Engineer: A lone tryptophan sits among the largely hydrophobic strands of this site, on propionyl-CoA carboxylase from a Gemmatimonadota bacterium.

The target sequence is MRYHVTVGDATFEVEIDAGEVLIDGASIAVGGLEAAGDDVYSLLVDGESHTILAERGGSGGWSLQTRGRVHQAEVLDDRTKLMRDMNSSGSVAKGPAPVRAPMPGLVVKVEVEEGDCVEAGRGLLVVEAMKMENELKAAVAGRVGTIHVVPGQTVEKDEVLMDMLPPE

The starting minibinder, 88 residues long, is GPKSFNEFLREFLEKNKGNPDAKEQFLAMLIALLMAKFEEVFEDFKKRGKSFSNDKEEFREALKKALGGSEIPDKVLEQMFRYHLRNR

Predicted starting complex, target first:
Amino acid sequence: MRYHVTVGDATFEVEIDAGEVLIDGASIAVGGLEAAGDDVYSLLVDGESHTILAERGGSGGWSLQTRGRVHQAEVLDDRTKLMRDMNSSGSVAKGPAPVRAPMPGLVVKVEVEEGDCVEAGRGLLVVEAMKMENELKAAVAGRVGTIHVVPGQTVEKDEVLMDMLPPE
Amino acid sequence: GPKSFNEFLREFLEKNKGNPDAKEQFLAMLIALLMAKFEEVFEDFKKRGKSFSNDKEEFREALKKALGGSEIPDKVLEQMFRYHLRNR
């Protein structure tokens, strides 16, 4: 499987196959990785320890701090990068919006499974809010992507409950 | 066989000698990849109702596969796990 990792303006192509990791086509063995506590990791390079603080970034990427400098990183697989590039180019693969909770509530039931094809108006899940059950329905025809919730789970306003994909 | 980490890094830095940040960007890339792969396995386990503490060996094997068979030290796994619990 191939990944595209960006760090600032640098880009790396990483391929992960059984038994090896390839970075820009070269197989490497990474050693000297240690936990330094407090979300800090250590890599040993030429007898010298390099420490990196790793945190989730605000845009779904990673914020990595080393030697007082912060680097923004993003990790995309080949499929996700391709779909992003297609969408950025005025893509035809624009999918329906994810299903989001309209208000805080409790998931009562999920009426579909991942991969189901649905038509507009098909019931997707039921959320109890303000002592009422609210059935959330498909706004357009599509296919159910990842379902992020289960019955009995509490949810917040605008929380993504379910991804939606284009029909077929 | 595979190049040693230091050998690869030296060749990488030579190819990128116009970029004074290349070394730090490369090391950051490795940690970013590790964190992203850990998060993928962690979220999959969470969705299946599994936990790191109860299913640790299965988690280690899943992460090992996700990293091309690479082993991750236990203290690294524990630190990443604590991070994701605090932030999820």

How should I read each step?

Analyst: Every structure, and every rise, fall or lack of change in binding, is computed rather than measured. Each step mutates the template, the best binder so far, and is compared with it.

Engineer: What does Q79D do in helix 4?

Analyst: Computed binding goes down. Gln79 hydrogen-bonds to the target's backbone at Gly37 and Val40. The shorter aspartate loses both bonds and brings its negative charge near the target's Asp38, a likely repulsion.

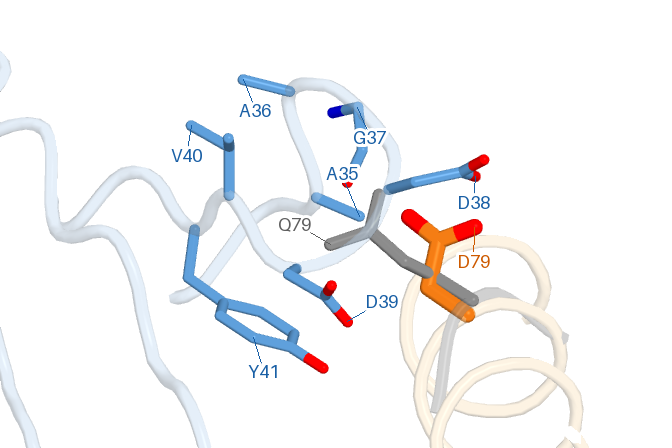
Q79D near target Gly37, Asp38 and Val40, with the old side chain gray, the new orange and target residues blue. Dashes in these pictures mark polar contacts in a single prediction; some don't hold up in repeat predictions, and the text doesn't count them.

Engineer: And M29Q with Y83F?

Analyst: Computed binding drops sharply, leaving no reliable pose. Met29 in helix 2 lies against the target's Val5, Phe12 and Ile23, probably poor company for polar glutamine. Phenylalanine also lacks the hydroxyl of Tyr83, which hydrogen-bonds to the target's Arg56 backbone. Either mutation could be responsible.

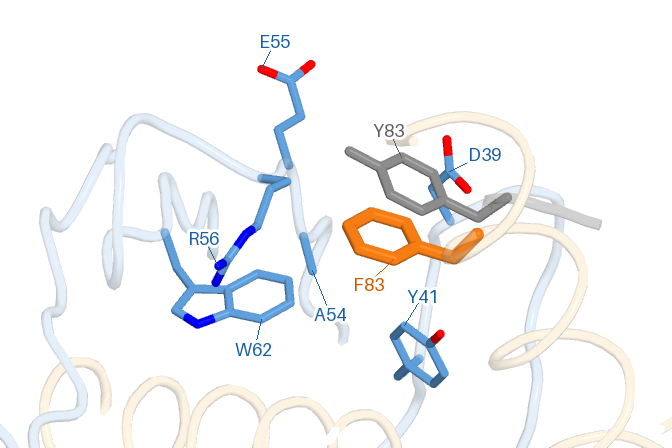
Y83F near target Asp39, Glu55 and Arg56.

Engineer: What about F12V and A28K?

Analyst: Computed binding goes far down, with no dependable placement. Valine shrinks the binder's Phe12, which meets the target's own Phe12, while lysine may bury a charge where Ala28 touches target Leu64.

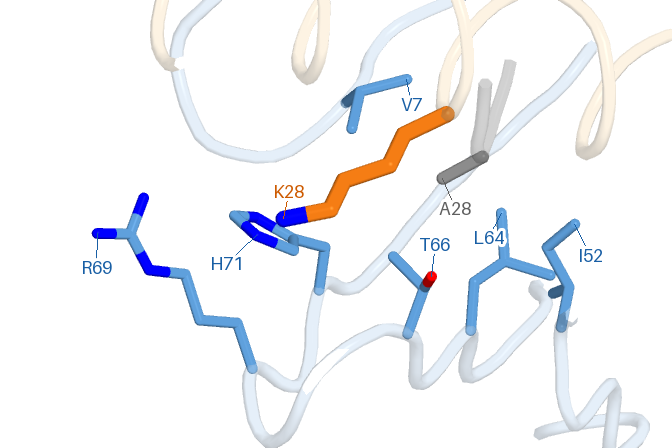
A28K near target Val7, Ile52 and Leu64.

Engineer: L33F and E39Y, both in helix 2?

Analyst: Computed binding holds about level, so the template stays. Phenylalanine adds the target's Tyr3 and Val5 to leucine's partners, Val14 and Ile16. Tyrosine keeps contact with target Trp62 but gives up the salt bridge to Arg56. Gain and loss may cancel.

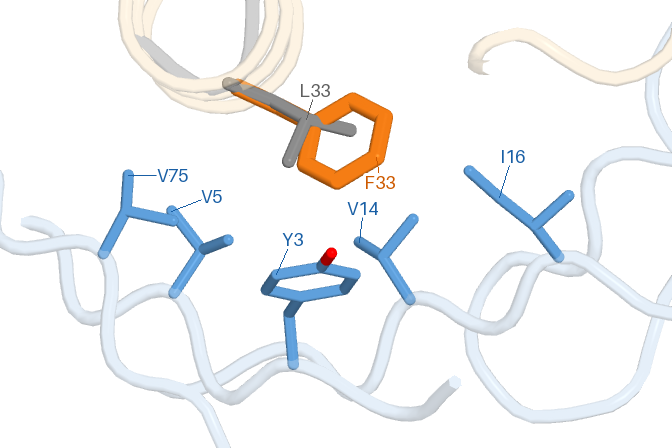
L33F near target Tyr3, Val5, Val14 and Ile16.

Engineer: How does V76M fare in helix 4?

Analyst: It lowers computed binding. Val76 touches the target's Leu33, Glu34, Ala35 and Tyr41. Methionine, though longer, loses Leu33 and Tyr41, suggesting that shape matters more than reach.

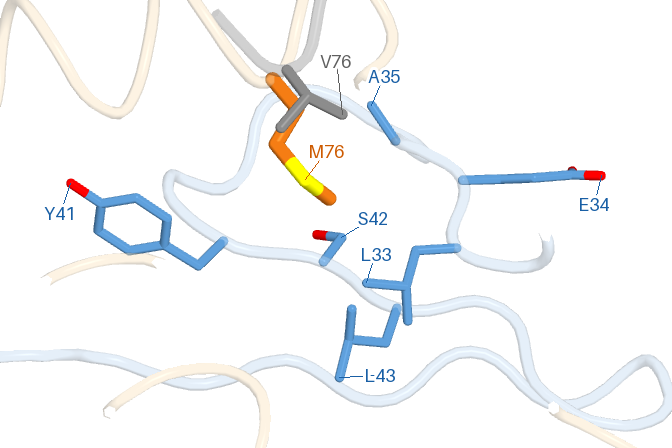
V76M near target Leu33, Glu34, Ala35 and Tyr41.

Engineer: What comes of A28L with L33W?

Analyst: Computed binding goes up, and both enter the template. Where alanine meets only target Leu64, leucine also reaches Val7, Ile52 and His71. Tryptophan keeps the target's Val14 and Ile16 and adds Tyr3, Val5 and Val21. Fuller hydrophobic packing seems to outweigh hydrogen bonds lost elsewhere, though neither mutation is tested alone.

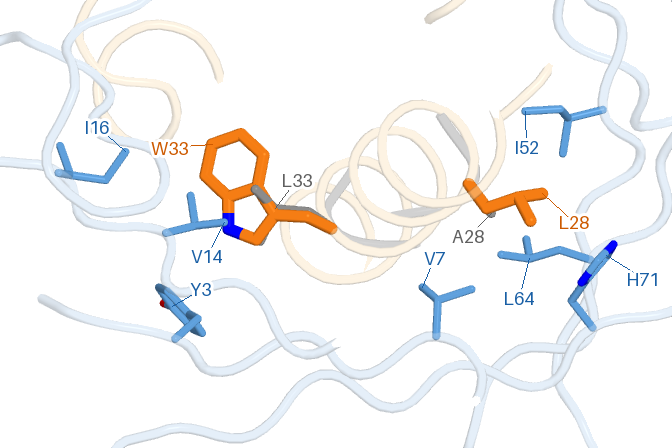
L33W and A28L near target Tyr3, Val14, Ile52 and Leu64.

Engineer: And L30I with M35D?

Analyst: Computed binding falls steeply, and the pose becomes uncertain. Met35 rests on the target's Tyr41, Ala54 and Trp62, where stripping water from aspartate is probably costly. Isoleucine might also disturb Leu30's fit against target Leu43.

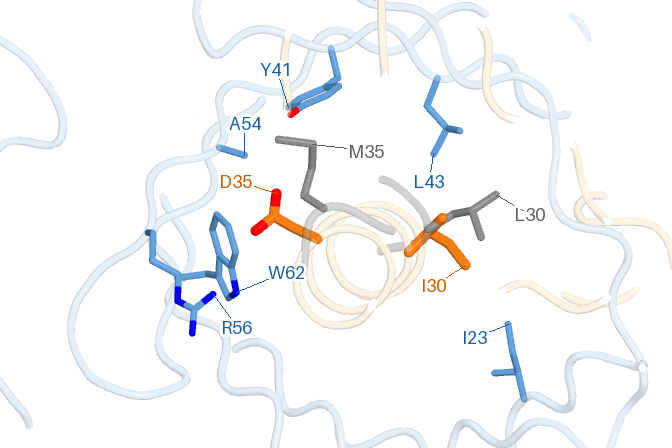
M35D and L30I near target Tyr41, Leu43 and Trp62.

Engineer: What does V76S do?

Analyst: Computed binding goes down. Serine gains a hydrogen bond to the target's Ala35 backbone but, like methionine, loses Leu33 and Tyr41. The bond apparently cannot replace that packing.

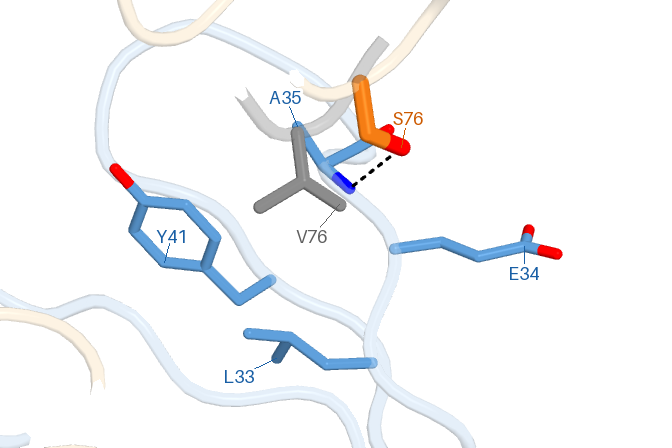
V76S near target Leu33, Ala35 and Tyr41.

Engineer: And F5H, in helix 1?

Analyst: Computed binding declines. Histidine keeps the target's Ile28 and Gly31 and hydrogen-bonds to the backbone of Gly31 and Leu44, but loses Val45, as do the binder's Leu9 and Lys23. Covering that valine may matter more than adding polar contacts.

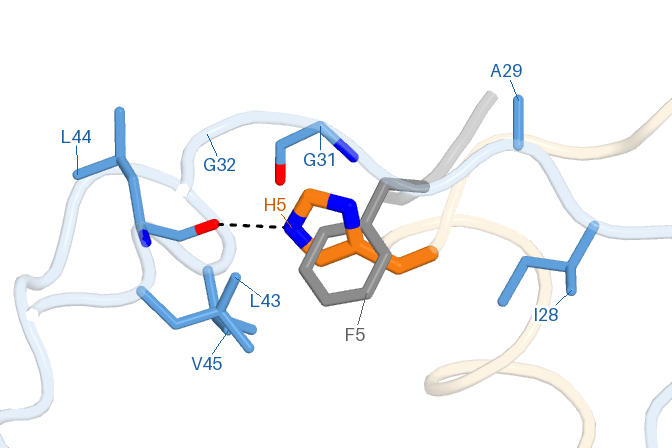
F5H near target Gly31, Leu44 and Val45.

Engineer: What about L67V with V76I?

Analyst: The pair sends computed binding down. Position 67 in helix 3 only grazes the target's Ile16 and Val21, before and after. Ile76 keeps target Leu33 but loses Tyr41, a loss shared with methionine and serine, although L67V could contribute.

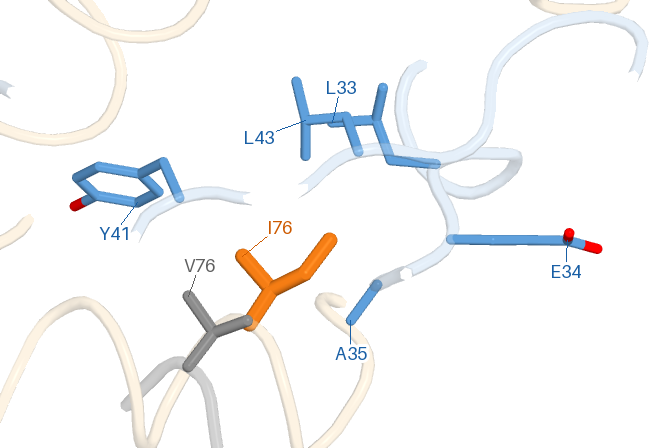
V76I near target Leu33, Ala35 and Tyr41.

Engineer: And L9I, in helix 1?

Analyst: Computed binding rises, and Ile9 joins the template. Both side chains touch target Val45, so that contact does not explain it. The binder's Phe5 gains the target's Val30 and Leu43, and binder Leu30 also gains Val30, perhaps through a small resettling.

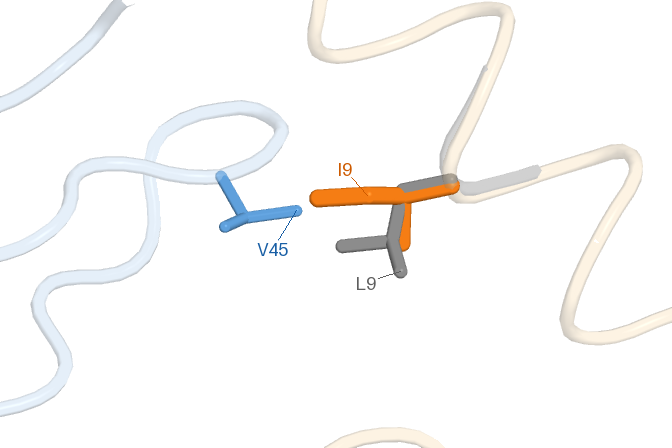
L9I near target Val45, with the old binder laid onto the new pose.

Engineer: What happens with A32L, E43S, A66I and Q79M?

Analyst: Computed binding goes far down, without a trustworthy pose. Methionine cannot reproduce Gln79's hydrogen bonds, and leucine may crowd Ala32's space near the target's Trp62 and Leu64. The binder's Glu43 and Ala66 have little or no contact, but no single cause is isolated.

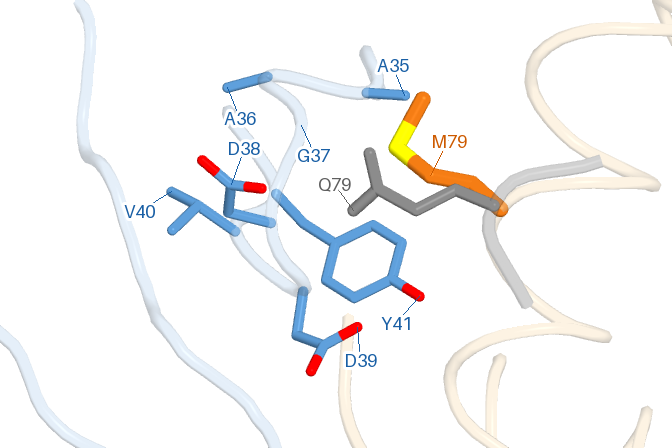
Q79M near target Gly37 and Val40, with the variant laid onto the template's pose.

Engineer: And K3P, L28R, M29I and E40L?

Analyst: Computed binding plunges, and the binder sits differently. Arg28 leaves leucine's hydrophobic patch for a salt bridge with target Asp39, close to the like-charged Arg56. Ile29 moves to the target's Leu33 and Tyr41, while Pro3 and Leu40 lose hydrogen bonds to its Ala29 and Tyr3. The new salt bridge accompanies a displaced interface.

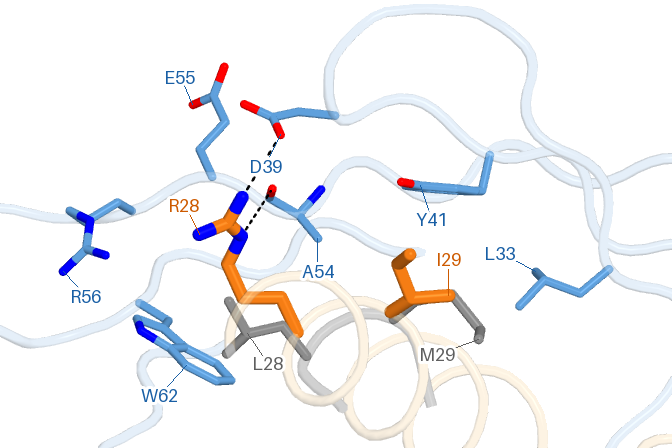
L28R and M29I near target Asp39, Tyr41 and Arg56, with the old binder laid onto the new pose.

Engineer: What about P2R, K23T, L27I and L28E?

Analyst: There is a large drop in computed binding, and no credible pose. Threonine removes Lys23's salt bridge to target Glu48, and glutamate puts charge where Leu28 meets the target's Val7, Ile52 and Leu64. Lysine, arginine and glutamate at 28 all accompany steep falls, suggesting charge is unwelcome, though each comes with other mutations.

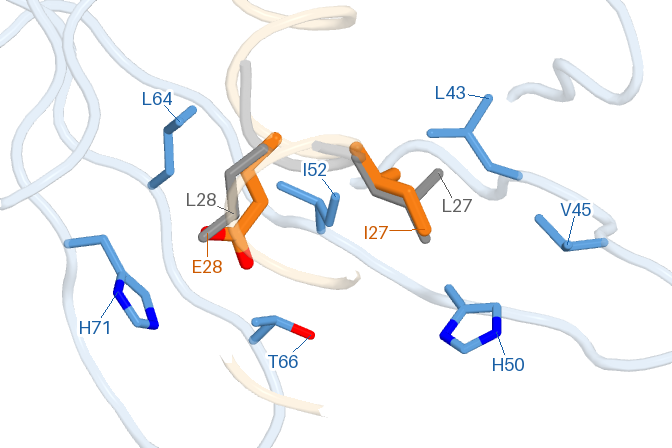
L28E and L27I near target Leu43, Ile52 and Leu64, with the variant laid onto the template's pose.

Engineer: How do E39I and A66K fare?

Analyst: Computed binding goes down sharply. Ile39 retains target Trp62 but loses the Arg56 salt bridge, while position 66 still only brushes target Ile16. The step with E39Y loses that bridge without a net fall, so these contacts do not fully explain the drop.

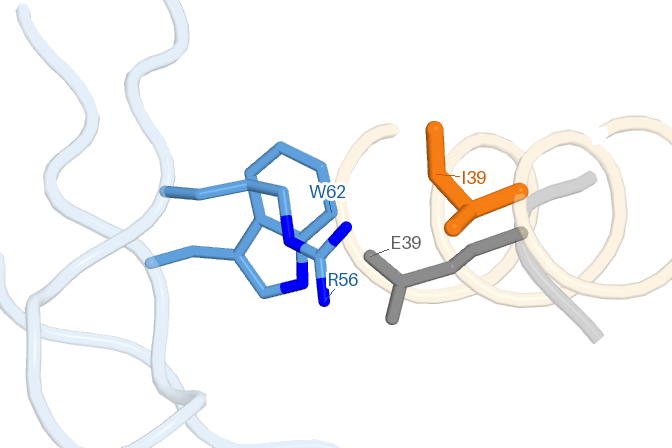
E39I near target Arg56 and Trp62.

Engineer: And L30Y, M35L, K37Y and R86G?

Analyst: Computed binding goes up, and all four are kept. Tyr30 retains target Leu43, loses Val30 and hydrogen-bonds to the Gly31 backbone. Leu35 holds the target's Tyr41 and Trp62 but not Ala54. Tyr37 still lies on target Tyr3, trading a hydrogen bond there for contact with Ile16. Gly86 gives up the salt bridge to target Asp39. The added rings may help, but the credit belongs to the set.

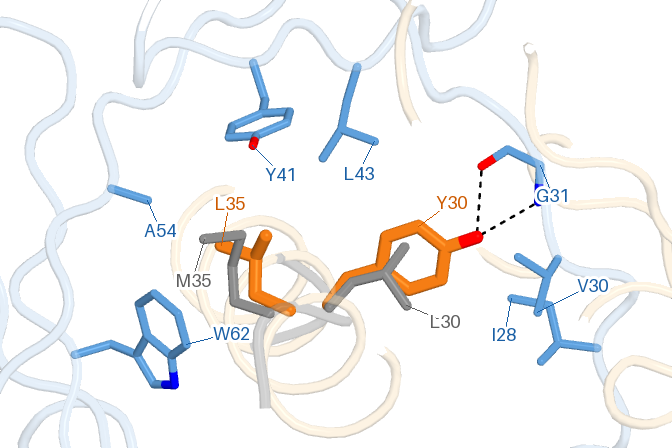
L30Y and M35L near target Gly31, Tyr41, Leu43 and Trp62.

Engineer: Which design comes out best?

Analyst: The one carrying L9I, A28L, L30Y, L33W, M35L, K37Y and R86G. Its computed binding is far above the start's, and its interface is confidently predicted.

Its sequence is GPKSFNEFIREFLEKNKGNPDAKEQFLLMYIAWLLAYFEEVFEDFKKRGKSFSNDKEEFREALKKALGGSEIPDKVLEQMFRYHLGNR

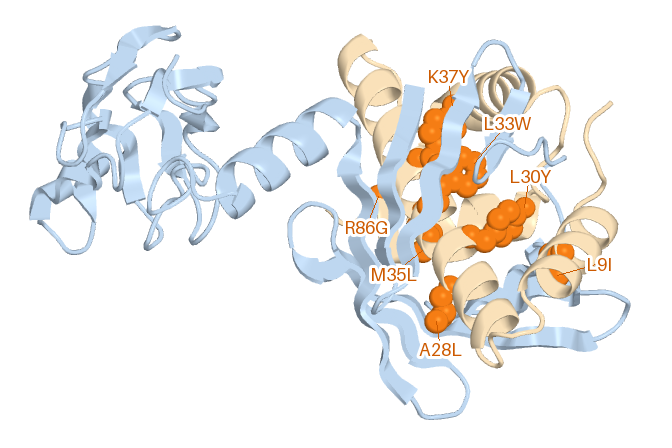
The final complex, with the target pale blue, the binder pale orange and side chains that differ from the start as orange spheres.

Engineer: So what does this target want from a binder?

Analyst: The predictions favor a hydrophobic helix 2 across the target's strands: nonpolar Leu28, Met29 and Leu35, with aromatics at 30, 33 and 37, although that evidence comes from combined mutations. On either side, they favor the binder's Phe5 and Ile9 over target Val45, a compact valine at 76, and glutamine at 79 to bond with the target's backbone. Binder Glu39 opposite target Arg56 seems worth keeping. They argue against charge at binder positions 28 and 35, an acid at 79, and trading hydrophobic packing for hydrogen bonds at 5 or 76.